Student: The target is a bacterial acyl-CoA thioesterase: MIQNTLPIRVRYADTDKMGVSYYANYFKWFEAGRTEMLRDTGLPYAEIEKEGVALPVTEAHCKYRKPARYDELIRVISRLKEFPRASLRIDYEVFNETGELIAEGYTMHAFINAAGKPVKPPHIFLETLRRFFSDTSRG

The starting binder is a nanobody: QLQLVESGGGLVQAGGSMRLSCAASGSIAGYVMGWHRQAPGKQRELVAAIGENILVEDDSVKGRFTISRDNTKNTVYLQMNSLKVEDTAVYYCARIRPNPHNLIDYWGQGTQVTVSS

In silico complex, binder last:
């Protein structure tokens, strides 16, 4: 399991006139979290793109428990729980400053080439991640 | 350069607990620090790693082992609970470079952990 914690300040531009974040901003925060998690593993998204492979989101899910308000410092926790095979699943939790869980969800990603066709994960992607999973975890 | 010295290993009965320490001769702030293990006849494998914003845990130790660090003491810890015979290995502390391949640039000498049934 790999986990990243990303602090994010909820900005005025992210909120409605009531000072509450619009629900779709959570997916932007998920994207920020997974981008930093991959960077921390030594595999920033730009390196994957150099292999001619894109990682489009095929599913996104967010369950909203509590509002995120203007100027709150939230923490986005991104988790890669399983070694990727044909697809990549990332799980998310979002906490407010007082430690309450305000949202949770996941994204599913495919590996595609420049022609938009499904491909296996690139060798460099798998090799980089194998350092963070045991042989038994990699299946 | 940097020296990493593990301590706290030894013999423990299955179901027991043990805490490993890794003292660094220099700053660990801003780096990812890891614990790896090598069982007899096996390759060295990552057990857990910790950085400022990252936590890595192998599934085989999830819920049983907790990695932590104290930057003021330049020390990394591995708290091992509910130990199993399969946890028997030499445990190595490592510093992981933050560059794009996460290369390990320093290893400790290792500390033996033996879990008896």
């Amino acid at each position: 399991m790999i986990q990243n914690t990303l602090p994010i300040r909820v900005r005025y531009a992210d909120t409605d006139k009531m000072g509450v974040s619009y629900y779709a901003n959570y997916f932007k925060w998920f994207e920020a979290g997974r981008t930093e998690m991959l960077r921390d593993t030594g595999l920033p998204y730009a390196e994957i793109e150099k292999e001619g492979v894109a990682l489009p989101v095929t599913e996104a899910h967010c369950k909203y428990r509590k509002p995120a308000r203007y100027d709150e410092l939230i923490r986005v926790i991104s988790r890669l729980k399983e070694f990727p095979r044909a697809s990549l699943r990332i799980d998310y939790e979002v906490f407010n400053e007082t430690g309450e869980l305000i949202a949770e969800g996941y994204t599913m990603h495919a590996f595609i080439n420049a022609a938009g066709k499904p491909v296996k994960p690139p060798h460099i992607f798998l090799e980089t991640l194998r350092r963070f999973f045991s042989d038994t975890s990699r299946g | 350069q940097l020296q990493l010295v593990e301590s706290g290993g030894g013999l423990v009965q299955a179901g027991g607990s043990m805490r490993l320490s890794c003292a660094a001769s220099g700053s660990i702030a801003g780096y990812v620090m890891g614990w790896h293990r090598q069982a007899p006849g096996k390759q060295r494998e990552l057990v857990a790693a910790i950085g400022e914003n990252i936590l890595v845990e192998d599934d085989s130790v999830k819920g049983r082992f907790t990695i932590s660090r104290d930057n003021t003491k330049n020390t990394v810890y591995l708290q091992m609970n509910s130990l199993k015979v399969e946890d028997t290995a030499v445990y190595y502390c490592a510093r992981i470079r933050p560059n794009p391949h996460n290369l390990i640039d320093y290893w400790g000498q290792g500390t033996q952990v033996t879990v008896s049934s």

Where do they meet?

Tutor: The site includes the target's first strand, Met1 to Leu6, and two largely helical stretches, around Asp40 and around Arg131 and Phe132. The binder's CDR2 loop pairs with that strand through backbone hydrogen bonds, while CDR3 reaches target Thr41, Arg131 and Phe132. Numbering is sequential along each chain. All structures and binding outcomes here are computed, not measured.

Student: Call the best design so far the parent sequence. Consider changing its leucine 55 to serine. Does that raise, lower or preserve binding?

Tutor: Leu55 rests against target Gln3 and pairs with its backbone. The change lowers predicted binding, and no reliable pose emerges. Serine may support the paired strand less well than leucine.

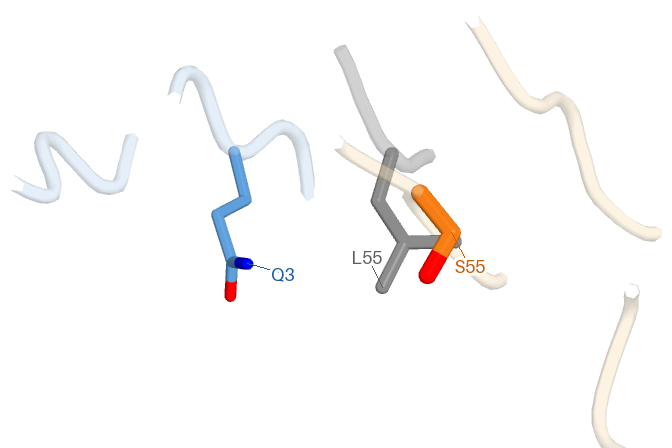
Leucine 55 to serine near target Gln3, overlaid on the parent's pose, with the old side chain gray, the new orange and the target blue. Throughout, dashed lines are the polar contacts of just the one model drawn; the text counts only contacts that most of the models share.

Student: Does asparagine 53 to isoleucine, with valine 56 to tyrosine, improve or worsen binding?

Tutor: Asn53 makes backbone hydrogen bonds to target Asn4 and Thr5, and Val56 nestles against target Ile2 and Phe132. The pair worsens predicted binding, leaving the binder's placement uncertain. Tyrosine may be too bulky, though either change could be responsible.

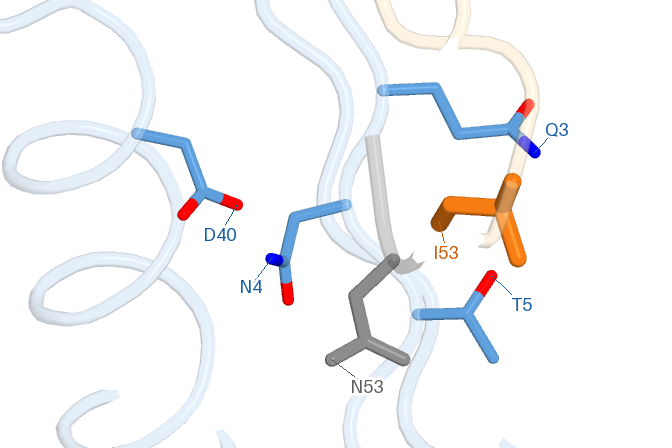
Asparagine 53 to isoleucine, overlaid on the parent's pose near target Asn4, Thr5 and Asp40.

Student: How would isoleucine 54 to leucine, leucine 55 to asparagine and valine 56 to leucine alter the interaction?

Tutor: Ile54 touches target Ile2 and Asp40, and the other two cover target Gln3, Ile2 and Phe132. The interaction is expected to weaken. With no convincing pose, contacts cannot say which change matters.

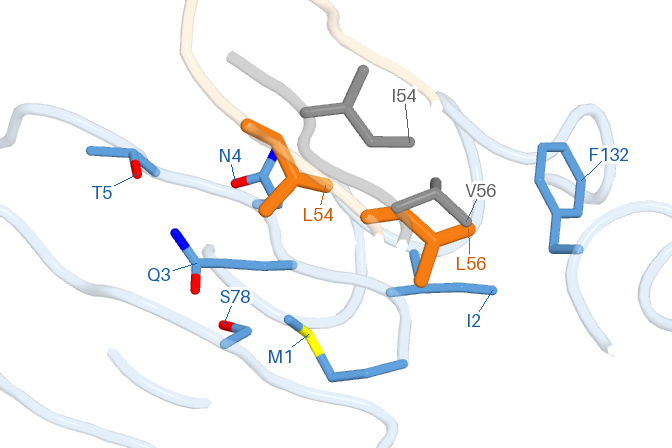
Isoleucine 54 and valine 56 to leucine, overlaid on the parent's pose near target Ile2 and Phe132.

Student: Is combining glutamate 57 to tyrosine, proline 100 to histidine and leucine 103 to aspartate a downgrade?

Tutor: Glu57 pairs with the backbone of target Met1, Pro100 grazes target Gly42 and Leu43, and Leu103 brushes target Arg131. Yes, it is a predicted downgrade. The complex is too uncertain to explain why.

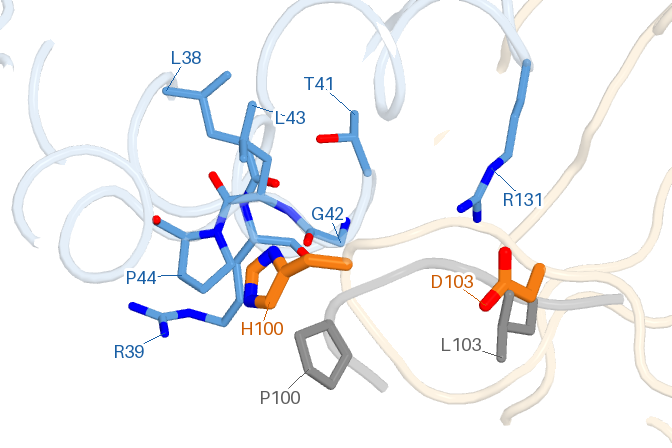
Proline 100 to histidine and leucine 103 to aspartate, overlaid on the parent's pose near target Gly42, Leu43 and Arg131.

Student: Does isoleucine 54 to glutamate, with asparagine 102 to lysine, outperform the parent sequence?

Tutor: Ile54 lies against target Ile2 and Asp40, while Asn102 hydrogen-bonds to target Thr41 and Arg131 and touches Phe132. The variant underperforms in the prediction and has no dependable pose. Repulsion is plausible, since glutamate would sit near target Asp40 and lysine near target Arg131.

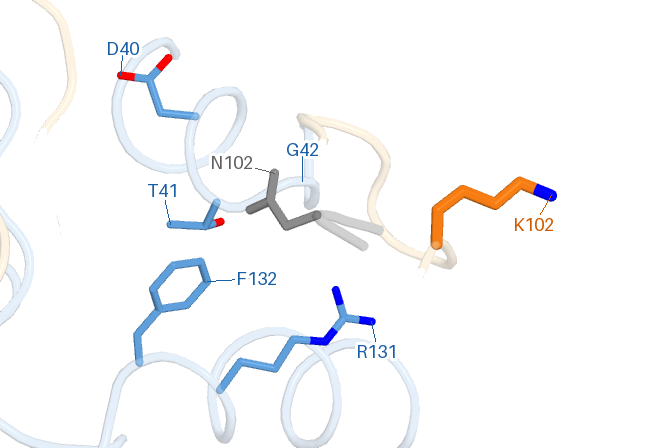
Asparagine 102 to lysine, overlaid on the parent's pose near target Thr41, Arg131 and Phe132.

Student: Evaluate the effect of asparagine 53 to arginine on affinity.

Tutor: Asn53 holds target Asn4 and Thr5 through its backbone. Predicted affinity increases greatly, and this becomes the parent sequence. Arg53 keeps the bond to target Thr5, lies along Glu36 and forms salt bridges with Glu36 and Asp40. Its length and positive charge apparently suit that acidic patch.

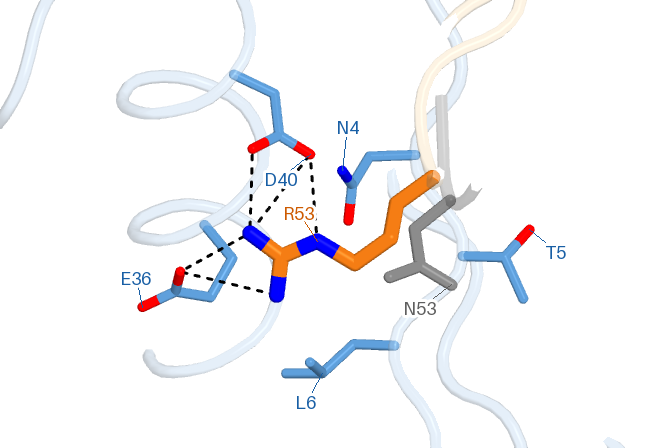
Asparagine 53 to arginine, with target Thr5, Glu36 and Asp40.

Student: Consider valine 56 to alanine. Is binding raised, lowered or preserved?

Tutor: Val56 contacts target Ile2 and Phe132. Predicted binding falls sharply, with no trustworthy pose. Alanine is probably too small to bridge those hydrophobic side chains.

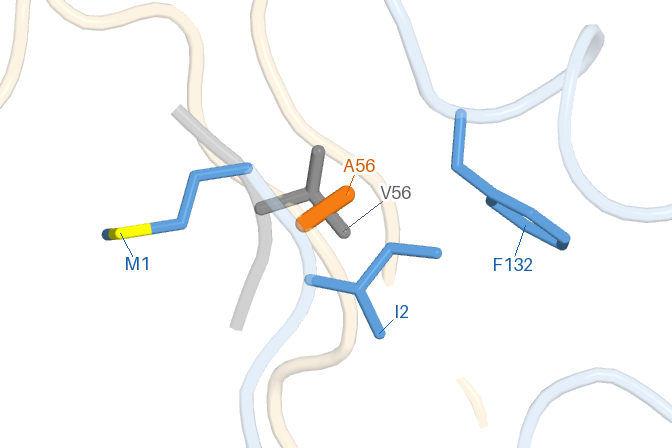
Valine 56 to alanine, with target Met1, Ile2 and Phe132.

Student: Do leucine 55 to phenylalanine, aspartate 58 to phenylalanine and arginine 97 to threonine together improve or worsen binding?

Tutor: Leu55 pairs with target Gln3, and Asp58 hydrogen-bonds to target Ser134. Arg97 makes a backbone bond to target Arg131 and presses against it despite their like charges. Computed binding is much worse. Both backbone bonds survive and Leu103 gains contact with target Glu127, but Phe58 only leans on Ser134. Losing that hydrogen bond may contribute, though this step doesn't isolate it.

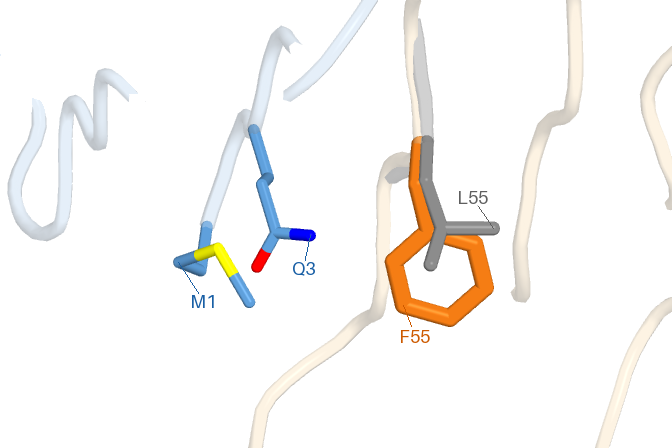
Leucine 55 to phenylalanine, with target Met1 and Gln3.

Student: How would isoleucine 54 to leucine, with arginine 97 to asparagine, affect the interaction?

Tutor: Ile54 touches target Ile2, Asp40 and Thr41, and Arg97 sits against target Arg131. The modelled interaction strengthens, so both changes carry forward. Leu54 meets target Asn4, Asp40 and Thr41, while Asn97 keeps the backbone bond. Binder His101 gains a hydrogen bond to target Glu47, Leu103 reaches target Glu127, and Asp105 forms a salt bridge with target Arg131. Relieved repulsion and leucine's fit could each contribute.

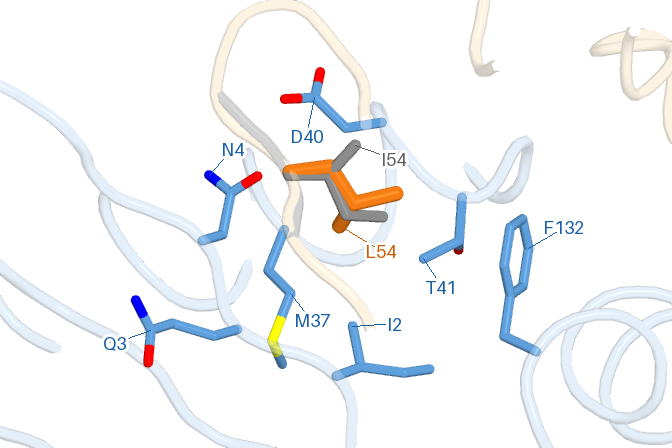
Isoleucine 54 to leucine, with target Ile2, Asn4, Asp40 and Thr41.

Student: Should leucine 55 to arginine, isoleucine 96 to threonine and leucine 103 to isoleucine count as a downgrade?

Tutor: Leu55 pairs with target Gln3, Ile96 touches target Arg131 and Phe132, and Leu103 touches target Glu127 and Arg131. Yes, a downgrade is predicted. Arg55 keeps the pairing, but Thr96 loses steady contact and Ile103 only skims Arg131. Binder Asn102 gains target Phe132, while Pro100 leaves target Ile124, and Asn97 and Asp105 lose their bonds to Arg131. A loosened CDR3 may be the cause.

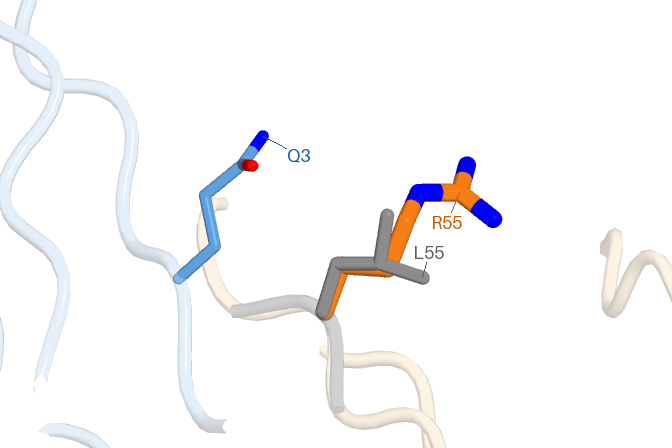
Leucine 55 to arginine, with target Gln3.

Student: Is it correct that leucine 54 to proline outperforms the parent sequence?

Tutor: Leu54 rests on target Asn4, Asp40 and Thr41. No, it is predicted to underperform badly, without a settled pose. Proline has no backbone NH and restricts the chain, so it likely distorts the pairing strand.

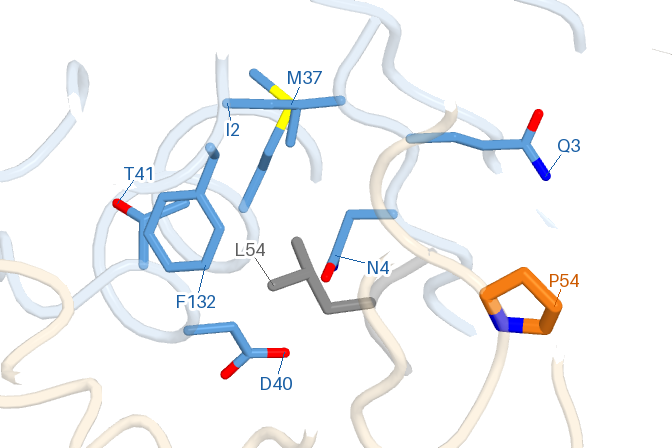
Leucine 54 to proline, overlaid on the parent's pose near target Asn4, Asp40 and Thr41.

Student: What does proline 98 to threonine do to affinity?

Tutor: Pro98 only grazes target Gly42. Computed affinity increases, and the change joins the parent sequence. Thr98 settles against target Thr41, perhaps helped by a less constrained backbone.

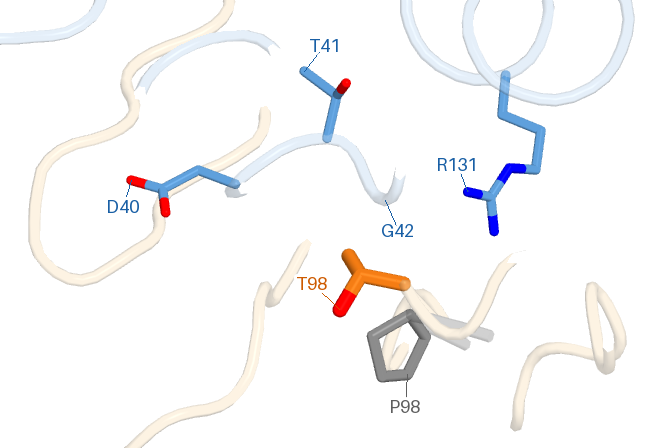
Proline 98 to threonine, with target Thr41 and Gly42.

Student: Consider valine 56 to isoleucine, threonine 98 to proline and proline 100 to alanine. Does binding rise, fall or hold?

Tutor: Val56 touches target Ile2 and Phe132, Thr98 target Thr41, and Pro100 target Glu47. Predicted binding falls steeply. Ile56 keeps its partners, but Pro98 makes only glancing contact and Ala100 nothing steady. Binder His101 and Asn102 find new contacts, yet the bonds from Asn97 and Asp105 to target Arg131 and from His101 to target Glu47 disappear. Undoing the previous step probably explains part of the loss.

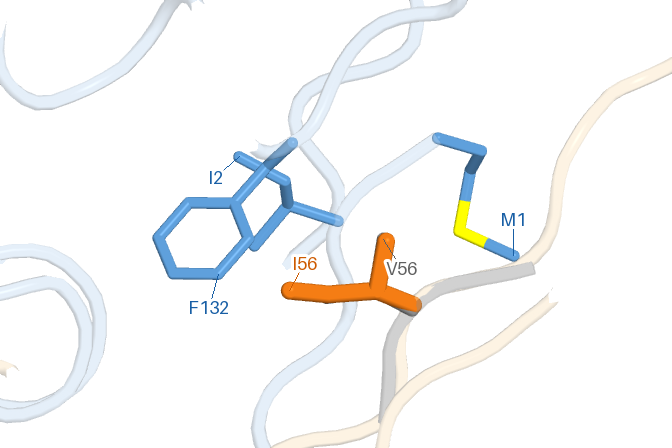
Valine 56 to isoleucine, with target Ile2 and Phe132.

Student: Can you tell me whether isoleucine 96 to glutamate improves or worsens binding?

Tutor: Ile96 lies against target Phe132. The change worsens modelled binding. Glu96 makes no lasting contact, like threonine earlier, suggesting that the aromatic ring prefers a hydrophobic neighbor.

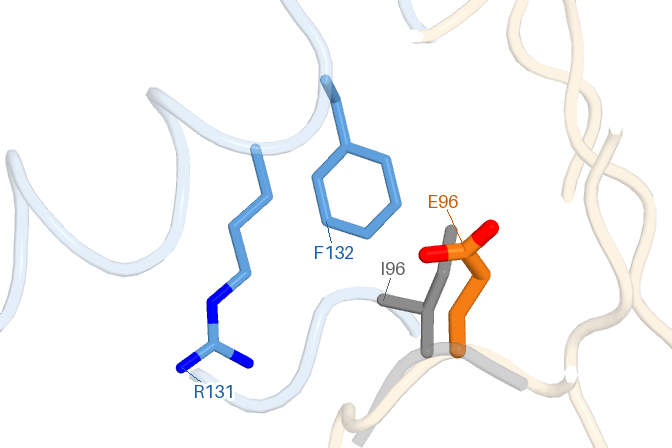
Isoleucine 96 to glutamate, with target Arg131 and Phe132.

Student: How would arginine 53 to valine change the interaction?

Tutor: Arg53 pairs with target Thr5 and bridges to Glu36 and Asp40. The interaction is expected to weaken greatly. Val53 merely brushes the target's strand and Asp40. Short and uncharged, it cannot replace the salt bridges, and the backbone bond goes too, which likely explains the drop.

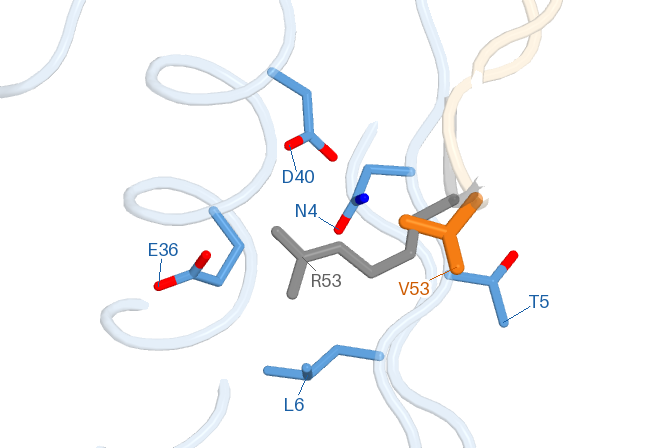
Arginine 53 to valine, with target Thr5, Glu36 and Asp40.

Student: Is combining valine 32 to leucine, leucine 103 to histidine and aspartate 105 to asparagine a downgrade?

Tutor: Val32, in CDR1, scarcely reaches target Asp40 and Phe132. Leu103 now skims target Thr128 and Arg131, and Asp105 has its salt bridge to Arg131. No, it is a predicted upgrade, and all three carry forward. Leu32 rests on target Phe132, His103 lies along target Glu127, Thr128 and Arg131, and Leu54 gains target Ile2. This packing seemingly outweighs losing the salt bridge and Thr98's contact with target Thr41, though no single change can be credited.

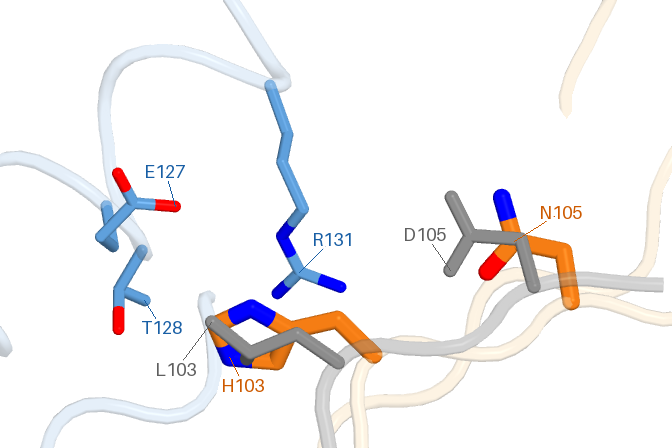
Leucine 103 to histidine and aspartate 105 to asparagine, with target Glu127, Thr128 and Arg131.

Student: Does leucine 32 to valine, with leucine 54 to isoleucine, outperform the parent sequence?

Tutor: Leu32 contacts target Phe132, and Leu54 spans target Ile2, Asn4, Asp40 and Thr41. No, its predicted binding is far weaker. Both replacements make only faint contact, although Thr98 regains target Thr41. Side chains that branch next to the backbone may lack the reach needed at one or both positions.

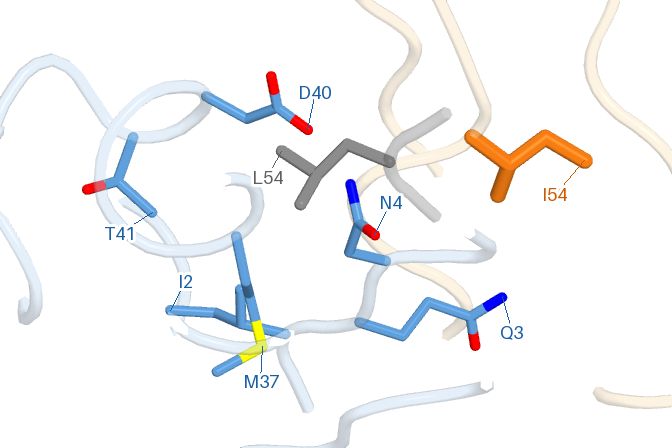
Leucine 54 to isoleucine, with target Ile2, Asn4, Asp40 and Thr41.

Student: Evaluate the effect of proline 100 to tryptophan and histidine 103 to tryptophan on affinity.

Tutor: Pro100 touches target Glu47, and His103 covers target Glu127, Thr128 and Arg131. Predicted affinity decreases. The tryptophans keep those partners and add target Ile124, and Thr98 again meets target Thr41. However, Ile96 loses target Phe132 and His101 loses target Glu47. The large rings may displace their neighbors.

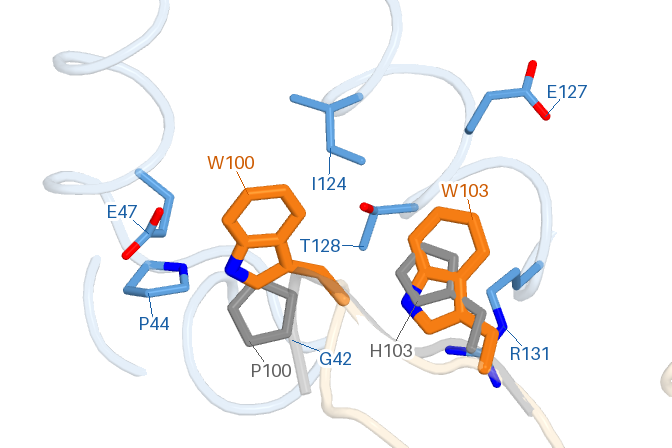
Proline 100 and histidine 103 to tryptophan, with target Glu47, Ile124, Glu127 and Arg131.

Student: Which design ranks best overall?

Tutor: The one with Leu32, Arg53, Leu54, Asn97, Thr98, His103 and Asn105. It has a confidently modelled interface and is predicted to bind far better than the start.

Its sequence is: QLQLVESGGGLVQAGGSMRLSCAASGSIAGYLMGWHRQAPGKQRELVAAIGERLLVEDDSVKGRFTISRDNTKNTVYLQMNSLKVEDTAVYYCARINTNPHNHINYWGQGTQVTVSS

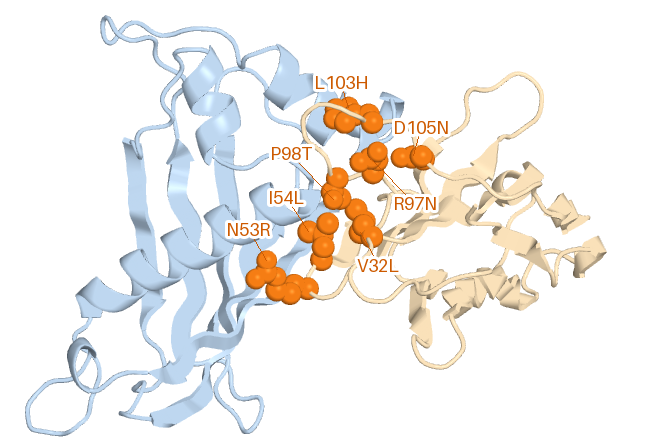
The final complex, with the target pale blue, the binder pale orange and side chains that differ from the start as orange spheres.

Student: What does this target want from a binder?

Tutor: The predictions favor a CDR2 strand whose positions 53, 55 and 57 pair with the backbone of target Thr5, Gln3 and Met1. Arginine at 53, facing target Glu36 and Asp40, has the clearest support. Leucine suits 54 and 55, and Asp58 offers hydrogen bonds to target Ser134 and Ser137.

They also favor surrounding target Phe132 with the binder's hydrophobic Leu32, Leu46, Val56 and Ile96. In CDR3, threonine beats proline at 98, and Pro100 and His101 meet target Glu47. Neutral Asn97 and His103 appear to suit the helix around target Arg131, though both arrive alongside other changes.

They argue against valine at 53, proline at 54, serine at 55, alanine at 56 and glutamate at 96, and against bulk in CDR3 that adds contacts at the expense of existing ones.